# Nanobody mutations against protein adenylyltransferase

The target is protein adenylyltransferase.

Target sequence: MSRDIAQVVREKREEILRISASHGAHNGRVFGSVARGEAGPDSDVDFLVDMGPEHSPWFPGGLLMDLQDLLGCQVDILTEDALHWYIRDRVLEEAVPL

Starting nanobody: DVQLVESGGGLVQPGGSLRLSCAASGFTDLIIKQGWFRQAPGKEREFIGAINVADLTKFYAVSEKGRFTISRDNSKNTLYLQMNSLRPEDTAVYYCAALVPNPLTHKVVLYWGQGTLVTVSS

The predicted pose of the binder on its target:
Amino acid sequence: MSRDIAQVVREKREEILRISASHGAHNGRVFGSVARGEAGPDSDVDFLVDMGPEHSPWFPGGLLMDLQDLLGCQVDILTEDALHWYIRDRVLEEAVPL
Amino acid sequence: DVQLVESGGGLVQPGGSLRLSCAASGFTDLIIKQGWFRQAPGKEREFIGAINVADLTKFYAVSEKGRFTISRDNSKNTLYLQMNSLRPEDTAVYYCAALVPNPLTHKVVLYWGQGTLVTVSS
Repeated sequence: MSRDIAQVVREKREEILRISASHGAHNGRVFGSVARGEAGPDSDVDFLVDMGPEHSPWFPGGLLMDLQDLLGCQVDILTEDALHWYIRDRVLEEAVPL
Repeated sequence: DVQLVESGGGLVQPGGSLRLSCAASGFTDLIIKQGWFRQAPGKEREFIGAINVADLTKFYAVSEKGRFTISRDNSKNTLYLQMNSLRPEDTAVYYCAALVPNPLTHKVVLYWGQGTLVTVSS
């Protein structure tokens, strides 16, 4: 069955936020093809998060694992601190709050 | 791309010891952290511990009881899990994982090995 991953992200928004908080992340936003309305069946879901002061040394590995289990698709995580200067403005402009 | 291959699993008696290996290949210089997980039948995947590749600092799950030791030989790109005083409840498939930032976008990607079965049987 073909899945509309953008719809799945919207439907699971509160759970995504809850999982993110449990790993010490906040200010969750989506960017990339999902945010642009261009996601296909095989698209990754790109999340931008801010790290809080209390997070595990495995971060963001645990968040990646739990979100991939929740969404059933590939998830990529970017922190605002790690944004490359070349793409920073574009990512921040396109990012949509969860 | 990074590939991870676990080895060293097998059948062991309670109280025994086992050393698991995870050989990394591909763009191994990009790996920033590696970790060990396990999944027992009918249970969720459980974090065991992790290591920072650059400085070899180790981190263990709160529930870990000091029987397991993580190490990495950076010259061989090989992660190890030394398991001592094994018990039947340690029976699981053990997985190696790696966190790899994409060098262009800096998005962190998680890679998994295929797993190696450890059976602890009296």

All structures and binding outcomes here come from computed predictions, not measurements.

## Candidate 1: A50F

A50F, in CDR2 (numbered sequentially along the chain), leaves predicted binding about the same. Ala50 rests against target Trp58, and phenylalanine also reaches target Pro57. Meanwhile, binder Lys33 loses its hydrogen bond to the backbone of target Phe59, so gain and loss may cancel. The starting design remains the running best.

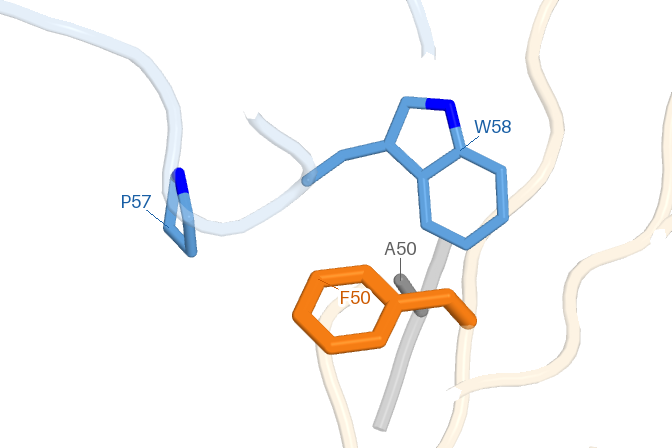
A50F beside Pro57 and Trp58, with the old side chain gray, the new one orange and target residues blue. Dashes in these pictures mark polar contacts in a single prediction; the text follows the consensus of the predictions, so the two can differ.

## Candidate 2: G35L, L110F

Together, G35L in CDR1 and L110F in CDR3 make predicted binding far weaker. Gly35 only grazes target Trp58, while Leu110 sits against target Trp58, Leu64 and Met65. Extra bulk could crowd this hydrophobic patch, but the model cannot place the mutant reliably.

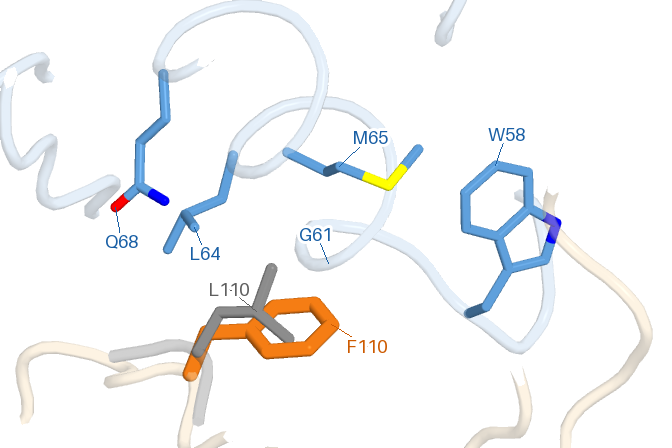
L110F among target Trp58, Gly61, Leu64, Met65 and Gln68.

## Candidate 3: K33I

With K33I in CDR1, predicted binding is much weaker. Lys33 lies along target Pro57 and Trp58 and hydrogen-bonds to the target backbone at Pro57 and Phe59. No dependable complex emerges, but isoleucine's side chain cannot form those bonds and presumably offers too little packing in exchange.

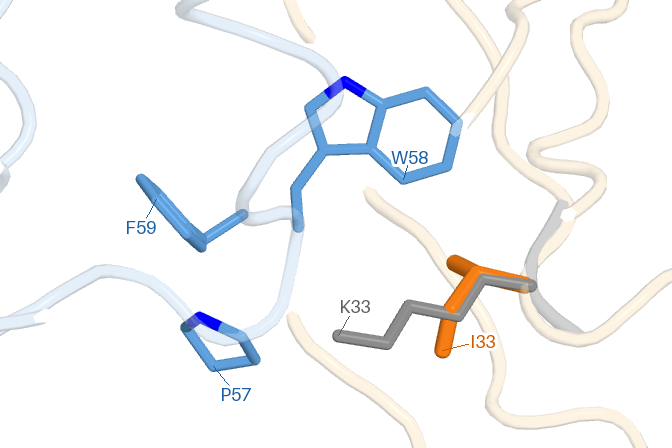
K33I overlaid on the earlier pose, with target Pro57, Trp58 and Phe59.

## Candidate 4: T105I, V109I, L110P

The CDR3 mutations T105I, V109I and L110P sharply weaken predicted binding. Thr105 and Val109 hardly meet the target, whereas Leu110 covers its hydrophobic patch. Proline, which shortens the side chain and constrains the backbone, is the natural suspect, though its effect is not isolated and the new geometry is uncertain.

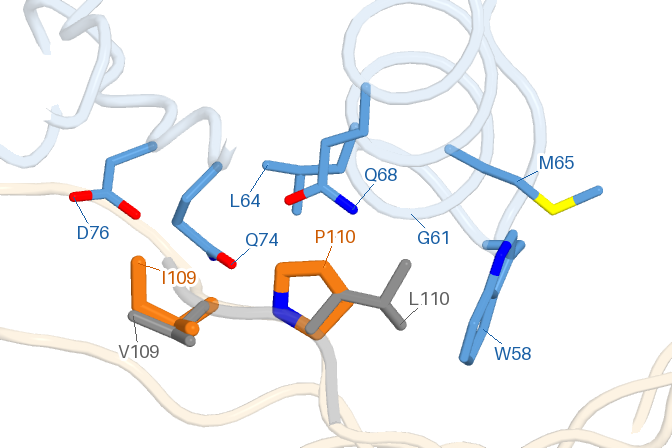
L110P and V109I overlaid on the earlier pose, near target Trp58, Leu64, Met65 and Asp76.

## Candidate 5: K33I, A50W, H106L

Combining K33I, A50W and H106L, one in each CDR, gives far weaker predicted binding and no trustworthy structure. His106 touches target His84 and hydrogen-bonds to the backbone of target Ala82, while tryptophan adds bulk beside target Trp58. K33I is already costly alone, so we learn little about the other two.

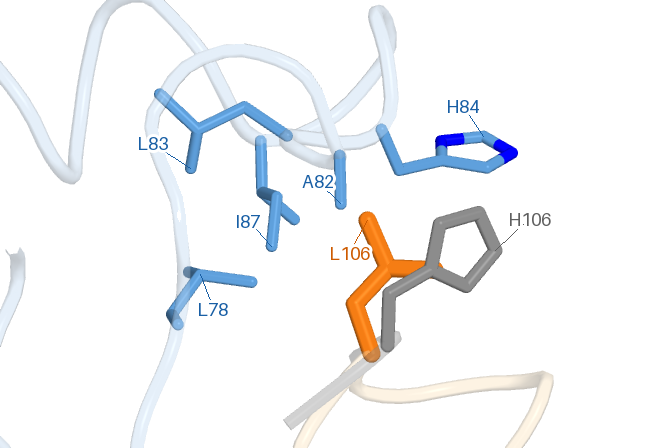
H106L overlaid on the earlier pose, near target Ala82, Leu83 and His84.

## Candidate 6: K33M

K33M makes predicted binding much weaker. Methionine resembles lysine in length and flexibility but lacks the amino group that bonds to the target backbone. Although the mutant's placement is unresolved, this suggests that a slender hydrophobic chain is not enough here.

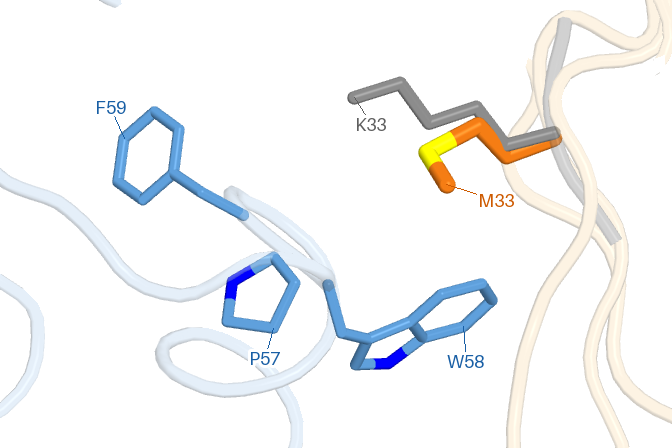
K33M beside target Pro57, Trp58 and Phe59.

## Candidate 7: F59L

F59L, in CDR2, weakens predicted binding. The binder's Phe59 lies against target Pro57, and aromatic faces often pair well with proline rings. Leucine may miss that interaction, though the model is too uncertain to show it.

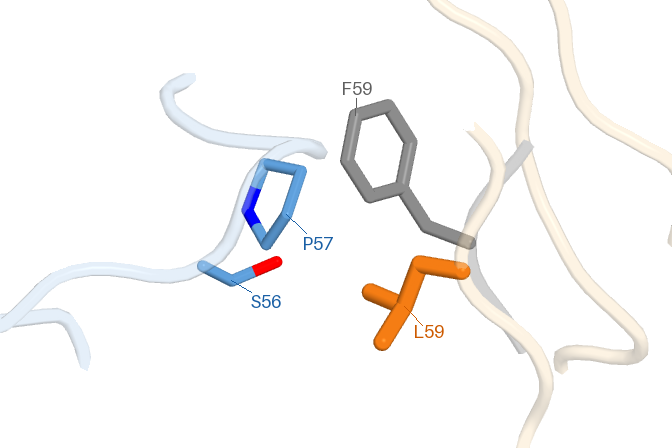
F59L beside target Ser56 and Pro57.

## Candidate 8: Q34N, V108L

Pairing Q34N in CDR1 with V108L in CDR3 yields weaker predicted binding. Gln34 only brushes target Trp58; Val108 contacts target Pro60 and shares a backbone hydrogen bond with target Ile77. Both mutations are conservative, and without a reliable complex the contacts do not explain the loss.

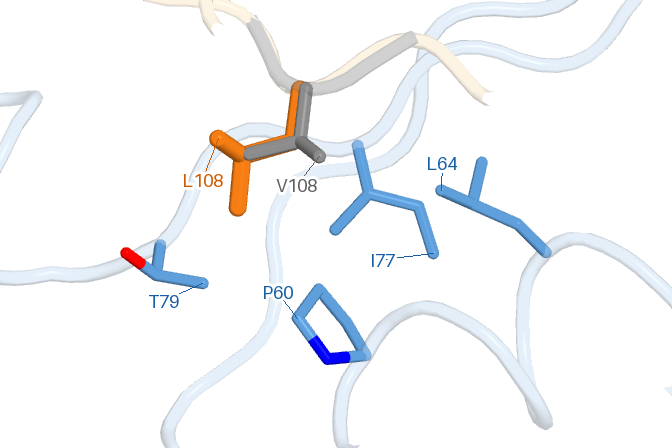
V108L among target Pro60, Leu64, Ile77 and Thr79.

## Candidate 9: L99D, V108L

With L99D and V108L in CDR3, predicted binding is far weaker and the pose unsettled. Leu99 fits against target Trp58 and Gly61, where a carboxylate would probably shed water without gaining a partner. The drop exceeds that of candidate 8, which shares V108L, pointing tentatively to the aspartate.

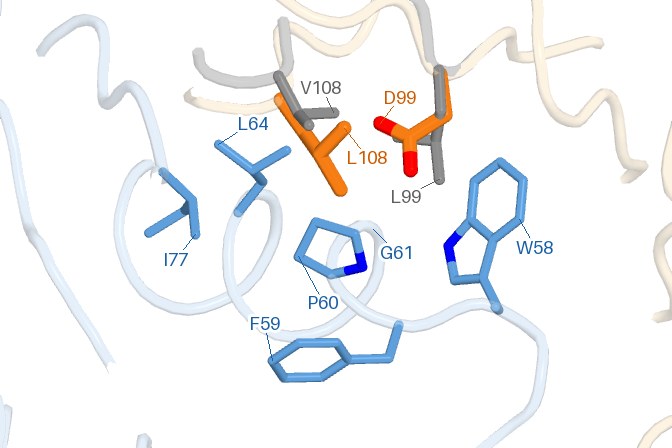
L99D and V108L overlaid on the earlier pose, near target Trp58, Pro60, Gly61 and Ile77.

## Candidate 10: K33R, L110E

K33R plus L110E weakens predicted binding. Arginine can still donate hydrogen bonds, albeit with different geometry, while glutamate brings charge to a position facing target Leu64 and Met65. Either could be responsible, and the new contacts cannot be assigned.

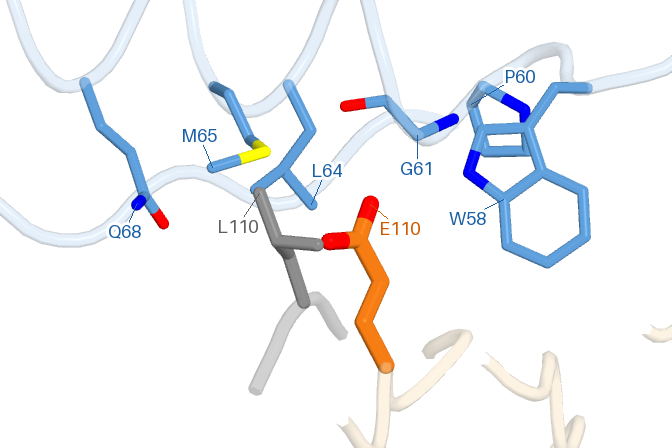
L110E near target Trp58, Leu64 and Met65.

## Candidate 11: F59M, L104F, K107N

F59M, L104F and K107N together give weaker predicted binding, with no convincing placement. In CDR3, Leu104 scarcely reaches target His84, but Lys107 forms salt bridges with target Asp46 and Asp76 and leans on target Phe31 and Leu78. Its charge and the ring at binder position 59 disappear together, so their effects cannot be separated.

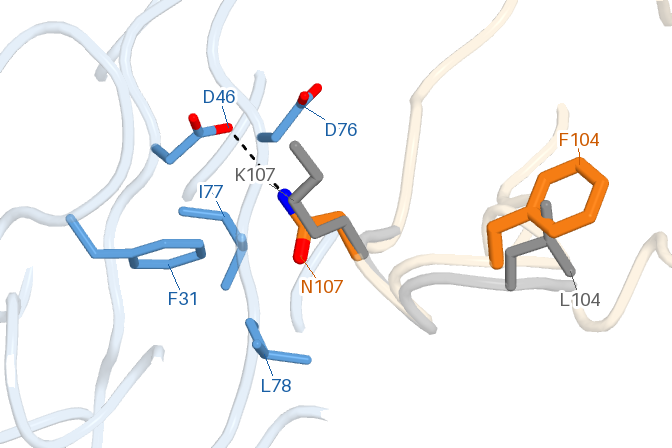
K107N and L104F, with target Phe31, Asp46, Asp76 and Leu78.

## Candidate 12: Q34I, V108W

After Q34I and V108W, predicted binding is essentially unchanged, and neither is kept. Ile34 stays peripheral, Trp108 retains the contact with target Pro60 and the backbone bond to target Ile77, and binder Phe59 now touches target Trp58. Position 108 apparently has room for a large ring, at least in this pairing.

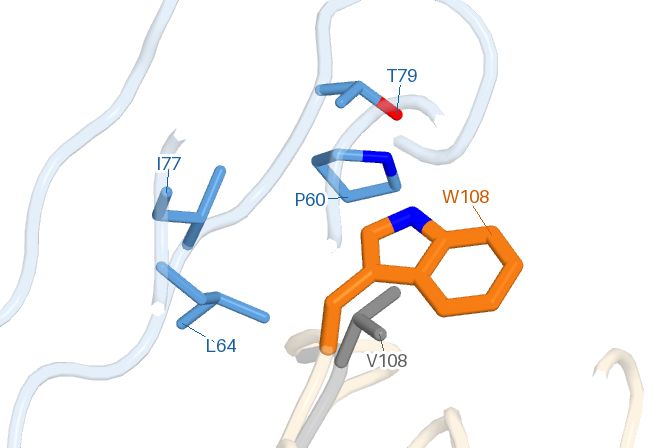
V108W among target Pro60, Leu64, Ile77 and Thr79.

## Candidate 13: K33Y, T105M, V109Q

K33Y, T105M and V109Q greatly weaken predicted binding. The latter two alter marginal contacts, while tyrosine replaces the lysine that bonds to the target's Pro57 loop. Earlier single mutations cast suspicion on position 33, but there is no credible complex to check.

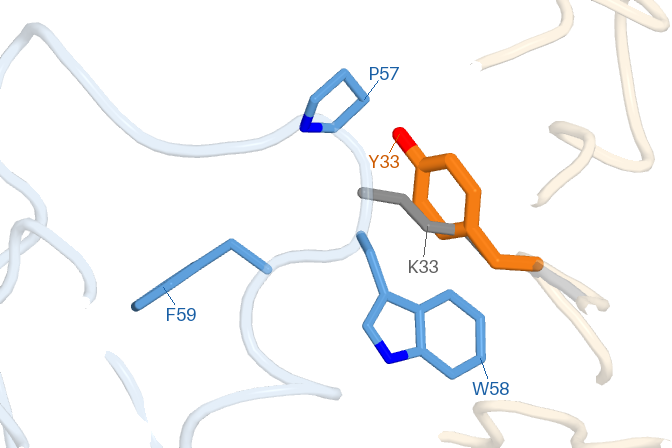
K33Y overlaid on the earlier pose, with target Pro57, Trp58 and Phe59.

## Candidate 14: K33L, Q34Y, K107Y

With K33L, Q34Y and K107Y, predicted binding is far weaker and the arrangement undetermined. The new side chains can reproduce neither Lys33's hydrogen bonds nor Lys107's salt bridges. Leucine at 33 echoes isoleucine and methionine, though either bulky tyrosine could contribute.

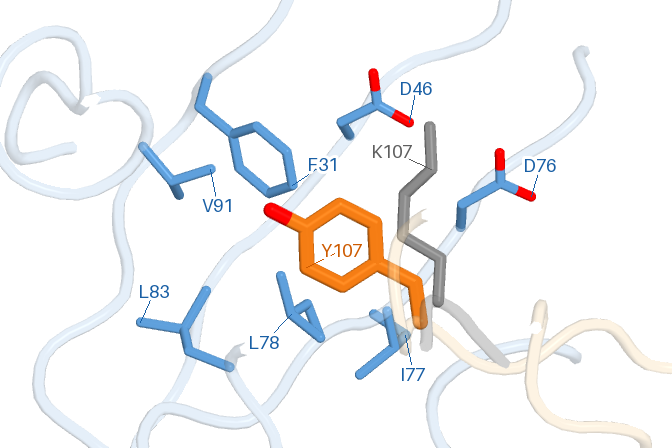
K107Y overlaid on the earlier pose, near target Phe31, Asp46, Asp76 and Leu78.

## Candidate 15: P101R

P101R, in CDR3, makes predicted binding far stronger and becomes the running best. Neither residue holds a steady contact with the target, and framework Arg45 loses its contact with target Met65, so the contacts do not explain the gain. Removing proline might let the loop settle more favorably.

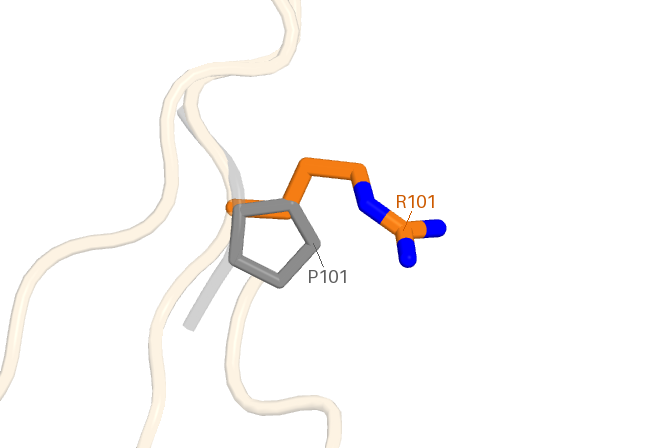
P101R, with no target residue close enough to draw.

## Candidate 16: K107A, V109S

Adding K107A and V109S strengthens predicted binding, and both join the running best. Ala107 gives up the salt bridges to target Asp46 and Asp76 and the contact with target Phe31. Ser109, however, hydrogen-bonds to Asp76, which valine only skimmed, and binder Leu110 gains a backbone hydrogen bond to target Gln74. Better pairing along this target strand may outweigh the lost salt bridges.

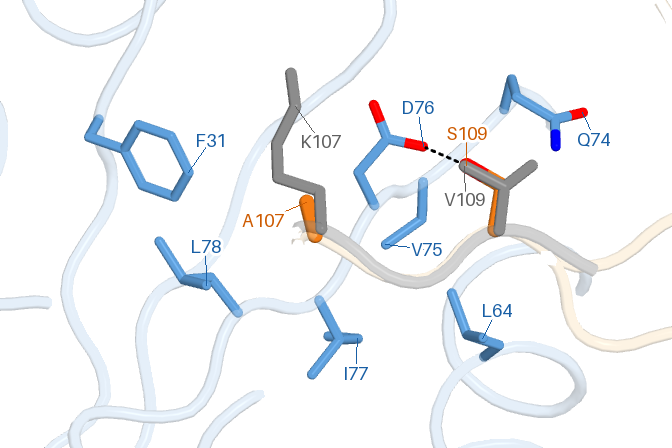
K107A and V109S, with target Phe31, Gln74, Asp76 and Leu78.

## Candidate 17: F59K, A107L

F59K with A107L leaves predicted binding much weaker than in the running best. There, binder Phe59 touches target Pro57 and Trp58; lysine keeps only Pro57. Leu107 adds packing against target Phe31, Asp76, Ile77 and Leu78. The cost may lie in losing the aromatic ring, covering a charged aspartate with leucine, or both.

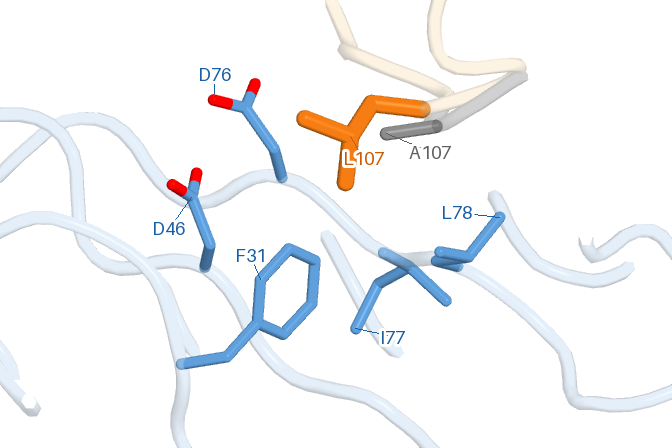
A107L among target Phe31, Asp46, Asp76, Ile77 and Leu78.

## Candidate 18: K33M, A107K, S109L

K33M, A107K and S109L produce far weaker predicted binding. Lys107 recovers its salt bridges, but Met33 lies on target Pro57 and Trp58 without hydrogen bonds. Leu109 presses against target Asp76 instead of bonding to it, and binder Leu110 loses its bond to target Gln74. The restored charge apparently cannot offset these losses.

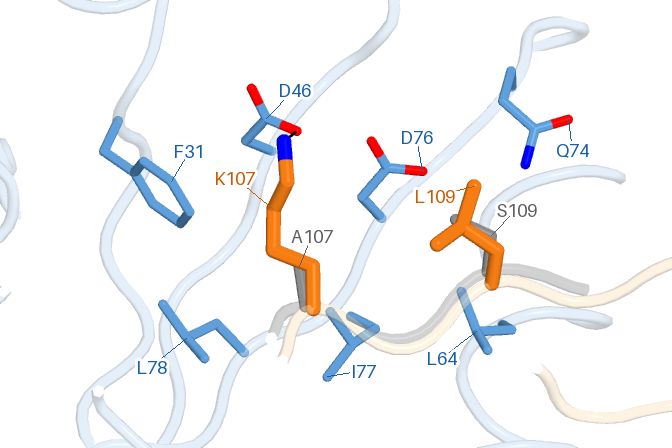
A107K and S109L, with target Phe31, Asp46, Gln74 and Asp76.

## Candidate 19: K33W, F59Y, H106G

With K33W, F59Y and H106G, predicted binding is stronger, and all three are kept. Trp33 forfeits lysine's hydrogen bonds but lies against target Pro57 and Trp58, while Tyr59 extends its packing to target Ser56. Gly106 loses the bond to target Ala82 and the contact with target His84, and binder Ala97 no longer packs against Trp58. A broad indole may compensate where smaller side chains cannot, and glycine may relax CDR3, but no mutation can be credited alone.

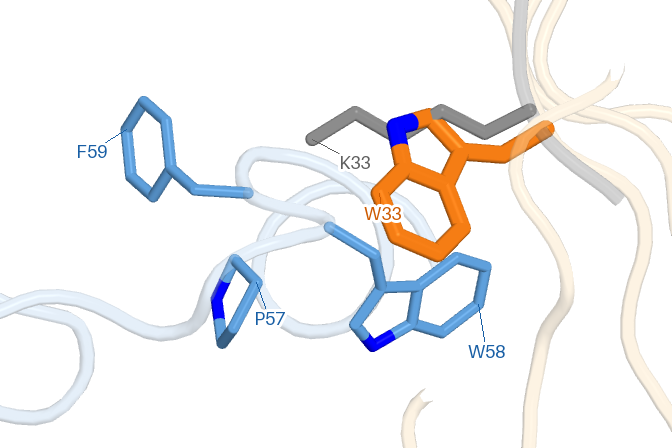
K33W beside target Pro57, Trp58 and Phe59.

## The overall best

Candidate 19 is the best design, with far stronger predicted binding than the start and a confidently modelled interface. It carries K33W, F59Y, P101R, H106G, K107A and V109S.

Final sequence: DVQLVESGGGLVQPGGSLRLSCAASGFTDLIIWQGWFRQAPGKEREFIGAINVADLTKYYAVSEKGRFTISRDNSKNTLYLQMNSLRPEDTAVYYCAALVRNPLTGAVSLYWGQGTLVTVSS

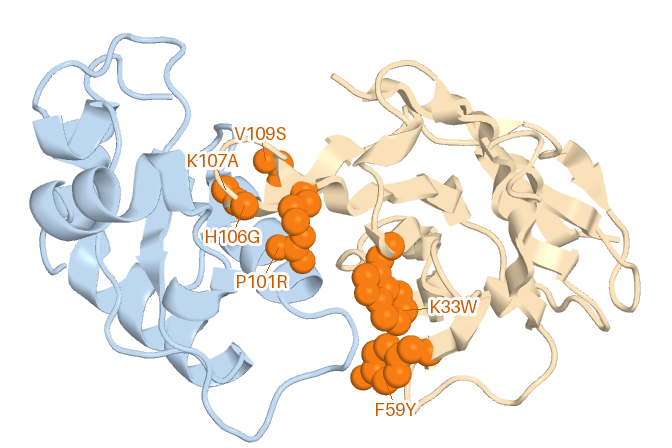
The whole final complex, target pale blue and binder pale orange, with side chains that differ from the start as orange spheres.

## What this target wants

The predictions favor hydrophobic cover for the target's Pro57–Trp58 loop and the following helix. Binder Trp33, Phe37, Phe47, Ala50, Tyr59 and Leu99 surround target Trp58, while binder Phe37, Val108, Leu110 and Trp112 cover target Leu64 and Met65 between them. Framework Arg45 adds a salt bridge to target Asp69.

Along the target's strand, they favor hydrogen bonds: binder Val108 to Ile77, Ser109 to Asp76 and Leu110 to Gln74. A small residue at 107 paired with serine at 109 does better than the original salt-bridging arrangement. Elsewhere in the binder, they favor arginine over proline at 101, an aromatic ring at 59, and either lysine at 33 or tryptophan accompanied by Tyr59 and Gly106.

They argue against aliphatic residues at binder position 33. Less certainly, because these were tested only in combinations, they also disfavor acids at 99 or 110, proline or phenylalanine at 110, and leucine at 35, 107, 108 or 109.